Scientist: The target is a DUF1905 domain-containing protein from Actinomycetes: MSERPTYEFDAPLWRWDARKADSWVFASLPTDVADDVLEVAGGVTRGFGSVRVEVTLGGSVWRTSVFPDDEARTFVLPLKKAVRRAESVDVGDTVRLRLELVDVDLGG

The starting nanobody, numbered sequentially, is: QLQLVESGGGLVQAGGSMRLSCAASRNIGIDYMGWHRQAPGKQRELVAKISPFSPNYADSVKGRFTISRDNTKNTVYLQMNSLKVEDTAVYYCAAQDVYSGAFYWGQGTQVTVSS

A model of the two together, with the target as the first chain:
């Protein structure tokens, strides 16, 4: 059976770019999760090092990418305003994320 | 949906400096931006990238090139110092949209370093 790597973790939401209310919101992968993601997906990164993922947060499921934050030695997940509104979460909240790597098959 | 226009290229003597600019058609605040280059007969290679958080450089340009962004002008810069003949290439601006993952290229600007 095909098996994609899957991770569940809690992550605080944080704001990048302190411009007004239309700023960008991210969740960082825990460093142990990020290390594993890099190990299993390093050969299938896209663009500037992103990894395609399917994300579950509460009732929302969507596909996106996580992007490297080289200085923090992790990946970051952008959370769109629409998802934050649908799930009633915002900067300062800690959220439970399920993250599945879509371009990696661990075999079957 | 994202257009990138490079400028600032031209002819420069070895040891000289040059600054490239890349103007984006929309807000680039969260995009990953970067510069690639392609020398005659070679494959296109990453030179420098800048995330929202930090820059990163190819080993061949570390210490000589600096990437920066000015989000108020939707512009990314590549400051190139201590230029070498082997830096001669067409330089392409590139961007990746964080939400869609879509990758965009500019048309390129020629940089020629003469000895």
């Amino acid at each position: 059976m095909s098996e994609r790597p899957t991770y569940e973790f809690d992550a605080p939401l944080w704001r990048w770019d302190a411009r007004k209310a239309d700023s960008w919101v991210f969740a960082s992968l825990p460093t142990d999760v990020a290390d594993d993601v890099l190990e299993v997906a390093g050969g299938v990164t896209r663009g500037f090092g992103s990894v395609r993922v399917e994300v579950t947060l509460g009732g929302s499921v969507w596909r996106t990418s996580v992007f490297p934050d080289d200085e923090a030695r992790t990946f970051v997940l952008p959370l769109k305003k629409a998802v934050r509104r649908a799930e009633s979460v915002d900067v300062g909240d800690t959220v439970r994320l399920r993250l599945e790597l879509v371009d990696v098959d661990l075999g079957g | 949906q994202l257009q990138l226009v490079e400028s600032g290229g031209g002819l420069v003597q070895a040891g000289g400096s040059m600054r490239l600019s890349c103007a984006a058609s929309r807000n680039i605040g969260i995009d990953y931006m970067g510069w690639h280059r392609q020398a005659p007969g070679k494959q296109r290679e990453l030179v420098a990238k800048i995330s929202p958080f930090s820059p990163n450089y190819a080993d061949s340009v570390k210490g000589r090139f600096t990437i920066s962004r000015d989000n108020t002008k939707n512009t990314v810069y590549l400051q190139m110092n201590s230029l070498k003949v082997e830096d001669t290439a067409v330089y392409y601006c590139a961007a990746q949209d964080v939400y869609s993952g879509a990758f965009y290229w500019g048309q390129g600007t020629q940089v020629t370093v003469s000895s």

Colleague: Every structure and binding outcome here is a prediction from a modelled interface, not a measurement.

Scientist: What do I30D and V98Q together do to affinity?

Colleague: They sharply reduce predicted affinity. In the starting nanobody, I30 in CDR1 rests against target W16 and W24, and V98 in CDR3 against target F67 and P78. Polar replacements probably suit these hydrophobic patches poorly, but the variant cannot be placed reliably, and neither substitution can be blamed alone.

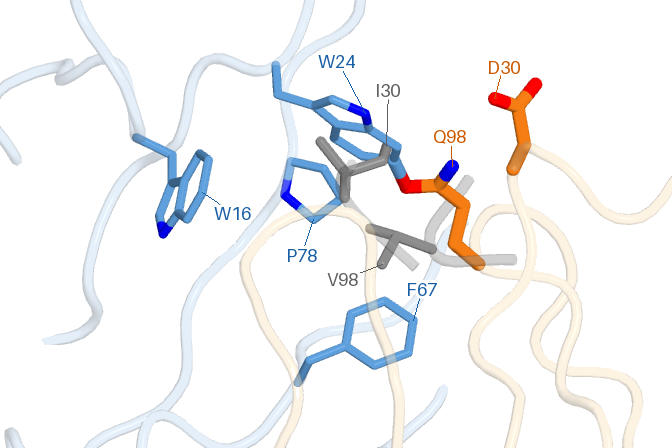
V98Q and I30D, with old side chains gray, new ones orange, and target W16, W24, F67 and P78 blue. The close-ups each come from a single predicted structure, whose polar contacts are dashed; the text counts only contacts that most of the models share.

Scientist: Will the target be bound less tightly after S54H and Y99L?

Colleague: No, about equally tightly in the prediction, so the starting design stays. In CDR2, histidine turns a marginal contact with target E71 into a fuller one. In CDR3, leucine keeps tyrosine's contact with target W24 but loses P78 and K80. These changes may cancel, or both may matter little.

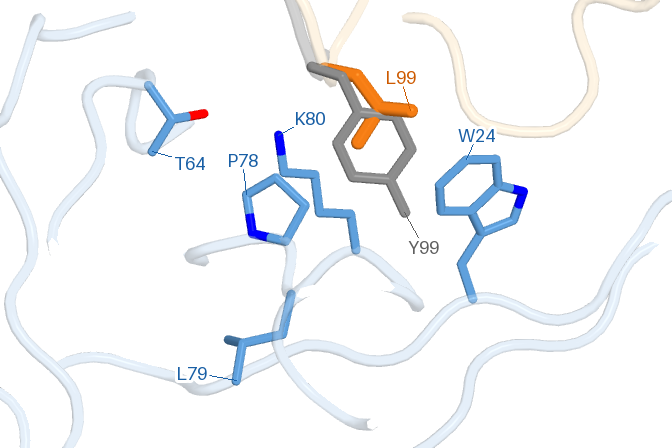
Y99L with target W24, P78 and K80.

Scientist: Are D97S and Y99E likely to harm binding?

Colleague: No, they are predicted to help greatly, giving the best design so far. Serine, like aspartate, only grazes target F67, while glutamate keeps target W24 and gives up P78 and K80. The contacts don't explain the gain, and either CDR3 substitution could be responsible.

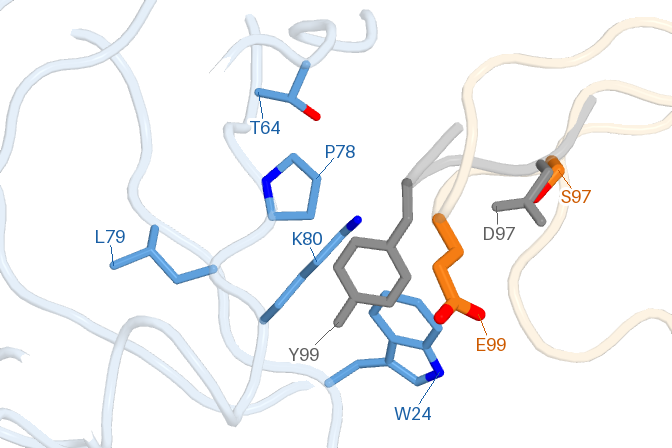
Y99E and D97S with target W24, P78 and K80.

Scientist: Characterise the binding outcome of adding G101A.

Colleague: Predicted binding improves, and the substitution is kept. This CDR3 glycine has no stable target contact, whereas alanine brushes target S65 and F67, although binder I30 loses target W16. With so little new contact, the benefit may come from alanine restricting the loop's flexibility.

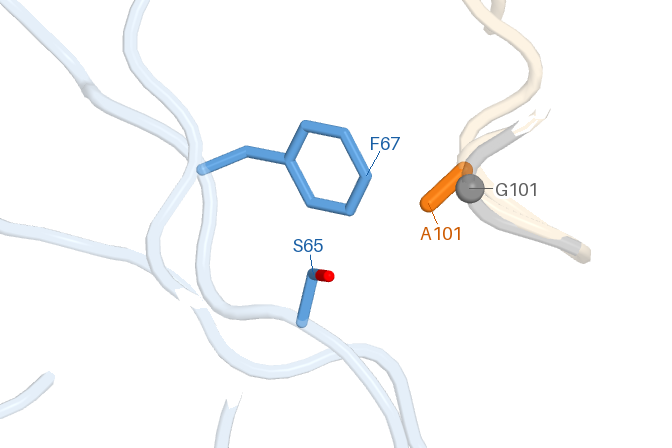
G101A with target S65 and F67.

Scientist: Do F53R and A101W weaken or strengthen binding?

Colleague: They weaken modelled binding greatly. In CDR2, arginine forms a salt bridge with target D69 but loses phenylalanine's contacts with W16 and V76. Tryptophan reaches target R52, R63 and V102 and hydrogen-bonds to S65 and the T64 backbone, while binder Y32 loses packing against target P68. The new bonds apparently cannot offset lost packing or added bulk.

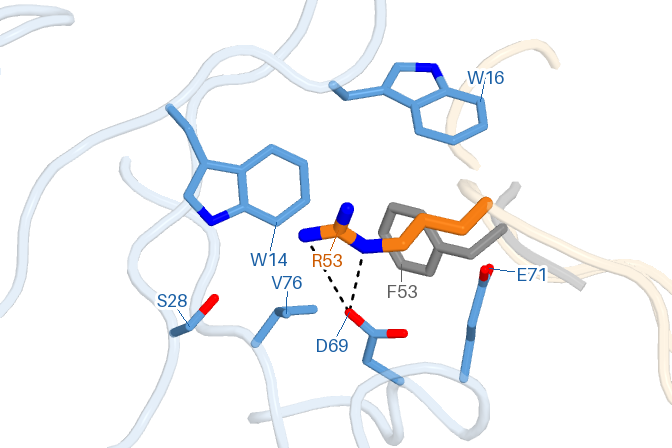
F53R with target W14, W16, D69 and V76.

Scientist: Is the variant with P55T and E99P a weaker or stronger partner?

Colleague: Stronger, by prediction, and it becomes the best design so far. Glutamate at 99 meets only target W24, whereas proline also meets P78 and K80. Binder I30 regains target W16, and binder A101 settles against target F67. Proline's compact ring may fit here and steady the loop. Position 55 in CDR2 makes no lasting contact either way, though it could contribute indirectly.

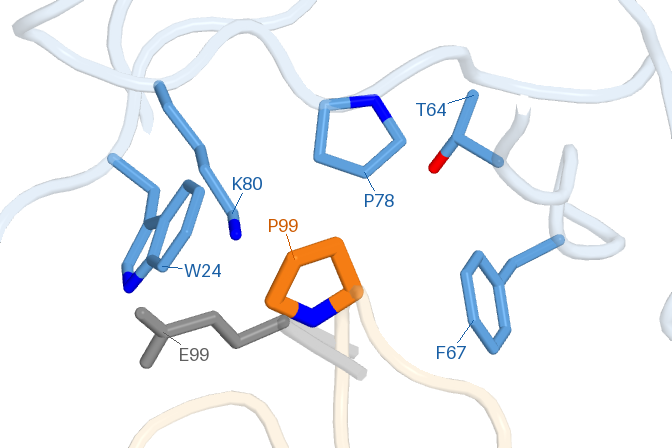
E99P with target W24, P78 and K80.

Scientist: What does F53Y do to affinity?

Colleague: It reduces predicted affinity. The ring still meets target W14, W16 and D69 but loses F26 and V76, and binder V98 loses target P78. The added hydroxyl probably keeps the ring from seating in this largely hydrophobic pocket.

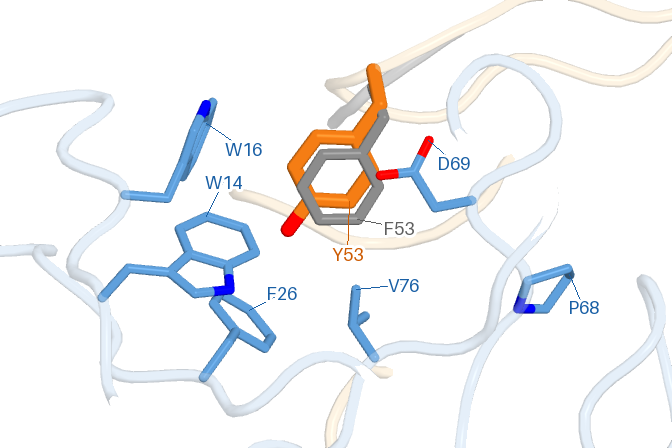
F53Y with target W14, W16, F26, D69 and V76.

Scientist: Will the target be held less tightly after Q96E and P99L?

Colleague: Yes, less tightly in the model. At 96 in CDR3, glutamate preserves glutamine's contacts, including hydrogen bonds to target S50 and the F48 backbone. Leucine loses proline's contacts with target P78 and K80, and binder A101 leaves target F67. The cost could lie in that lost packing or in placing a charge between aromatic rings.

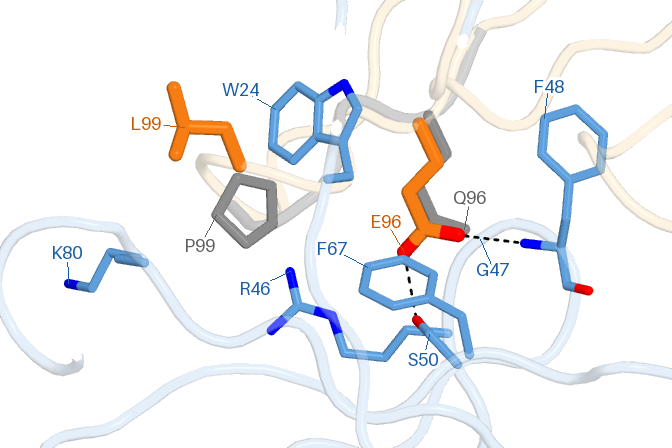
Q96E and P99L with target W24, F48, S50, F67 and K80.

Scientist: Is Q96Y likely to be harmful?

Colleague: Yes, it is predicted to be very harmful. Tyrosine keeps target F67 and gains a hydrogen bond to T64, but loses those to S50 and the F48 backbone. The nanobody shifts: its D31 now engages target W24, its I30 leaves both target tryptophans, and its Y32 loses a hydrogen bond to the target P68 backbone. The ring seems too large for glutamine's place.

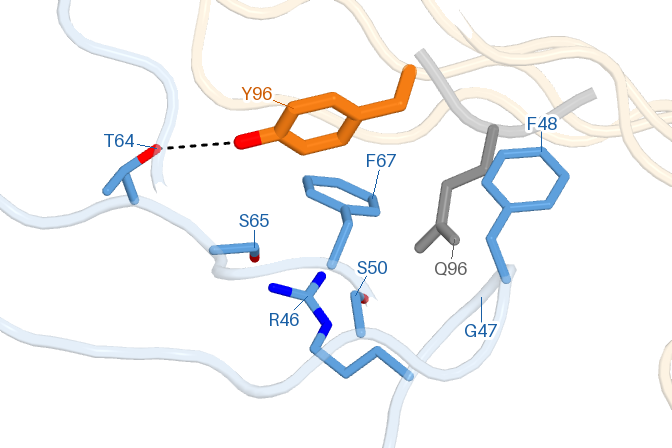
Q96Y with target F48, S50, T64 and F67.

Scientist: Do F53K and Q96H weaken or strengthen binding?

Colleague: They weaken predicted binding severely. No dependable bound arrangement emerges, so the new contacts are unknown. Lysine plausibly suits the pocket around target W14, W16 and F26 poorly, and histidine may miss glutamine's hydrogen bonds, but their effects cannot be separated.

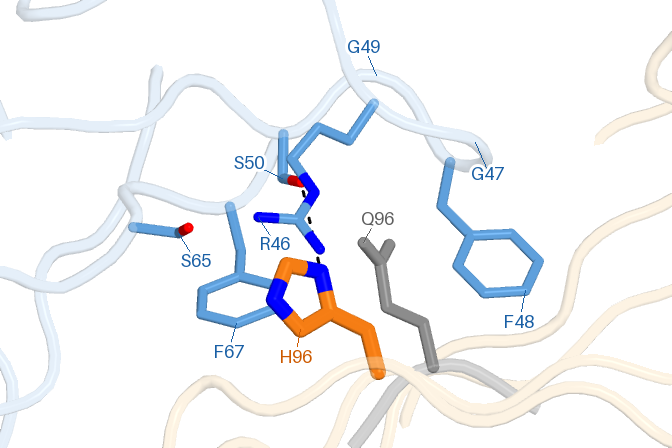
Q96H with target F48, S50 and F67.

Scientist: Is the variant with N27R and A101Q a weaker or stronger partner?

Colleague: Weaker, the prediction suggests. In CDR1, asparagine skims target D22, and arginine only skims A21 and D22. Glutamine at 101 keeps target F67, adds S65 and hydrogen-bonds to T64, but binder Q96 loses target G47 and binder P99 loses target P78. A larger residue at 101 may displace its CDR3 neighbours.

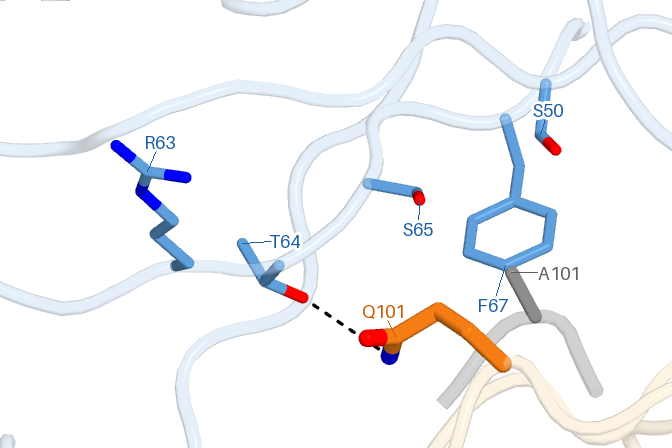
A101Q with target T64, S65 and F67.

Scientist: What do T55P and P99L do to affinity?

Colleague: They lower the expected affinity. Position 55 still has no persistent contact. Leucine again keeps only target W24, losing P78 and K80, and binder A101 again leaves target F67. The repetition points toward proline at 99, although P99L is never tested alone.

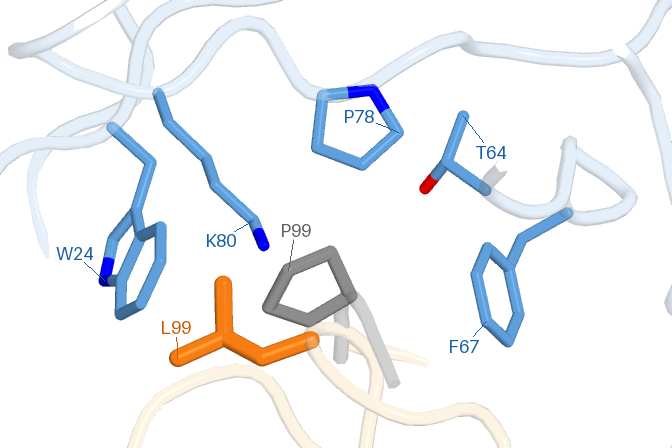
P99L with target W24, F67, P78 and K80.

Scientist: Will the target be bound less tightly after N56L?

Colleague: No, predicted binding is about the same, and the substitution is not kept. This CDR2 leucine lies against target D70, which asparagine only brushes, and binder S54 gains contact with target E71. A hydrophobic side chain probably earns little beside an acidic loop.

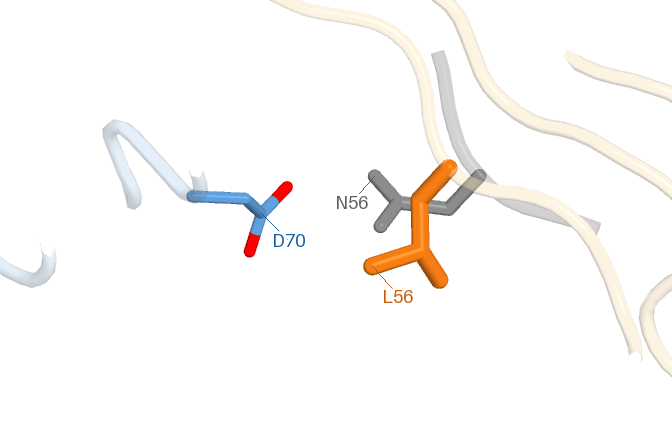
N56L with target D70.

Scientist: Are G29W and Y32F likely to harm binding?

Colleague: Yes, this CDR1 pair is predicted to be harmful. Glycine hardly reaches target W16, while tryptophan covers W16, D17 and K20. Phenylalanine keeps tyrosine's packing with target F48, F67 and P68 but lacks the hydroxyl for bonding to the P68 backbone. That lost bond is a plausible cause, though replacing glycine could also strain the loop.

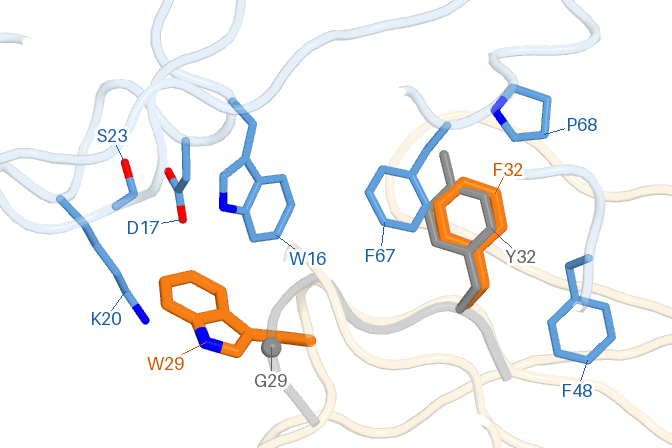
Y32F and G29W with target W16, D17, K20, F48, F67 and P68.

Scientist: Characterise the binding outcome of I30V.

Colleague: Computed binding is essentially unchanged, so isoleucine stays. Valine meets the same target residues, W16 and W24, suggesting that a slightly smaller hydrophobic side chain suffices.

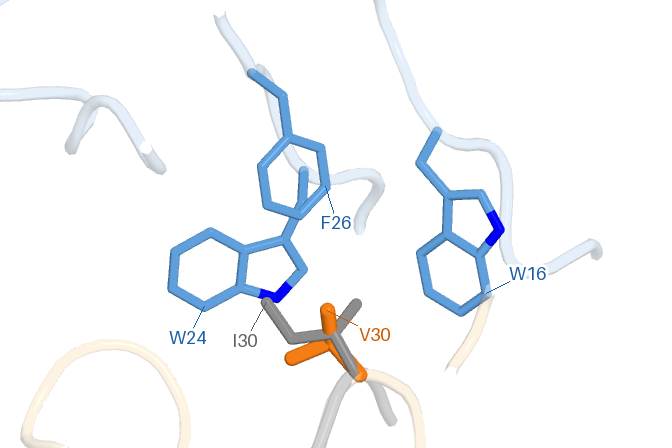
I30V with target W16, W24 and F26.

Scientist: Do Y32W and A94M weaken or strengthen binding?

Colleague: They weaken it greatly in the model. Tryptophan keeps target F48 and F67 but loses both packing and hydrogen bonding with P68. At the base of CDR3, methionine adds target G47 to alanine's F48 contact. Meanwhile, binder Q96 loses target G47, and binder F103 trades target F48 for R46. The larger side chains may crowd the space around target F48.

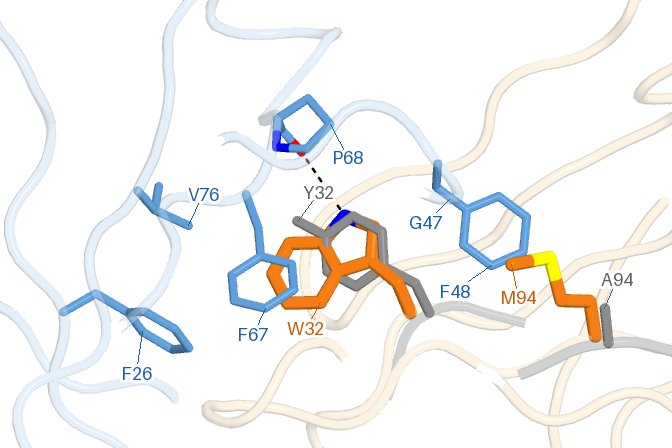
Y32W and A94M with target G47, F48, F67 and P68.

Scientist: Is the variant with N56K and S97L a weaker or stronger partner?

Colleague: Apparently neither, by prediction, so the best design so far stands. Lysine, like asparagine, scarcely reaches target D70 and forms no salt bridge. Leucine, like serine, only grazes target F67. Binder Q96 gains a hydrogen bond to the target R46 backbone without evident benefit.

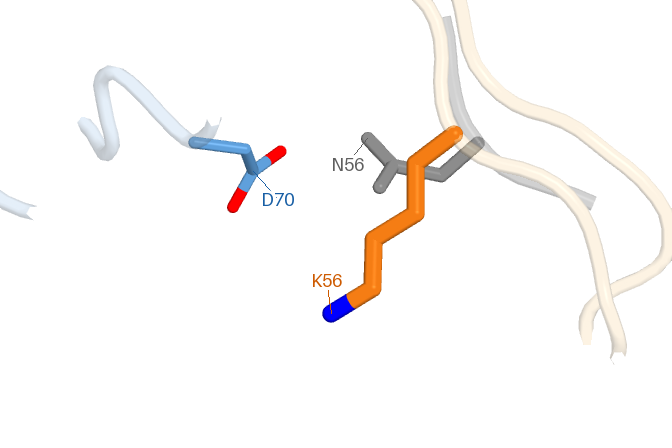
N56K with target D70.

Scientist: What do P52I and A101L do to affinity?

Colleague: They reduce predicted affinity sharply. Beforehand, binder P52 in CDR2 sits against target W16, and binder A101 against target F67. Afterward, the modelled complex is too uncertain to assign contacts. Losing proline could reshape CDR2, or leucine could be too bulky at 101.

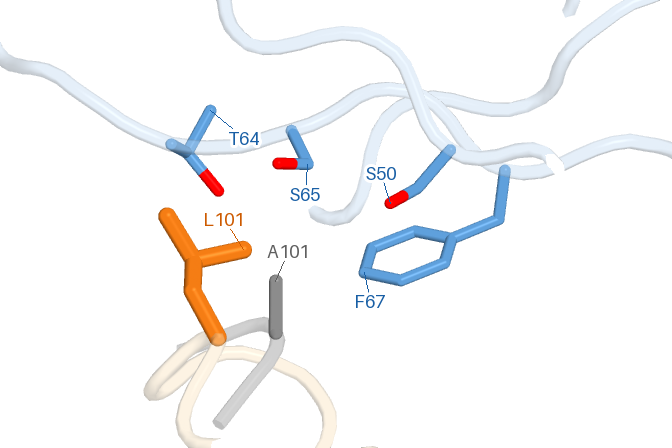
A101L with target S50, T64, S65 and F67.

Scientist: Will the target be held less tightly after F103I?

Colleague: No, about equally tightly in the model, and phenylalanine stays. This CDR3 position keeps target G47 but loses F48, perhaps tolerably because several other binder residues surround that ring.

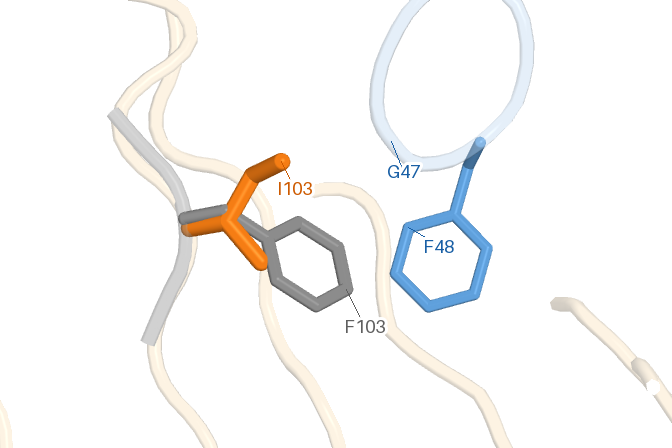
F103I with target G47 and F48.

Scientist: Which design is best overall?

Colleague: The one carrying P55T, D97S, Y99P and G101A, which is predicted to bind far better than the start, with a confidently modelled interface: QLQLVESGGGLVQAGGSMRLSCAASRNIGIDYMGWHRQAPGKQRELVAKISPFSTNYADSVKGRFTISRDNTKNTVYLQMNSLKVEDTAVYYCAAQSVPSAAFYWGQGTQVTVSS

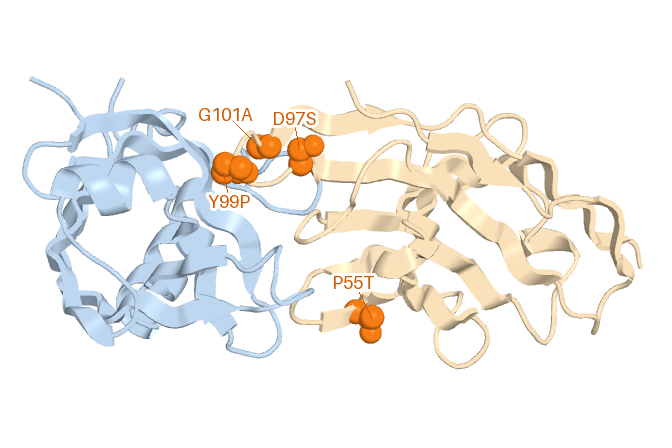
The final complex, with the target pale blue, the binder pale orange and side chains that differ from the start as orange spheres.

Scientist: What does this target want from a binder?

Colleague: The predictions favor close packing on its aromatic residues, secured by well-placed hydrogen bonds. Target F48 is surrounded by binder Y32, K49, A94, Q96 and F103, with framework H36 and L46. Tyrosine at 32 bonds to the target P68 backbone, glutamine at 96 to target S50 and the F48 backbone, and lysine at 49 pairs with target D70.

Around the target's tryptophans, the predictions favor phenylalanine at binder position 53, isoleucine or valine at 30, and probably proline at 52 and 99. Near target F67, they favor alanine at 101 and keeping valine at 98. Binder positions 56, 97 and 103 tolerate some variation.

They argue against a hydroxyl at 53 or a large ring at 96. Less certainly, since these substitutions come in pairs, they also disfavor charge at 30 or 53, replacing tyrosine at 32, and bulk at 94 or 101, even when that bulk adds contacts.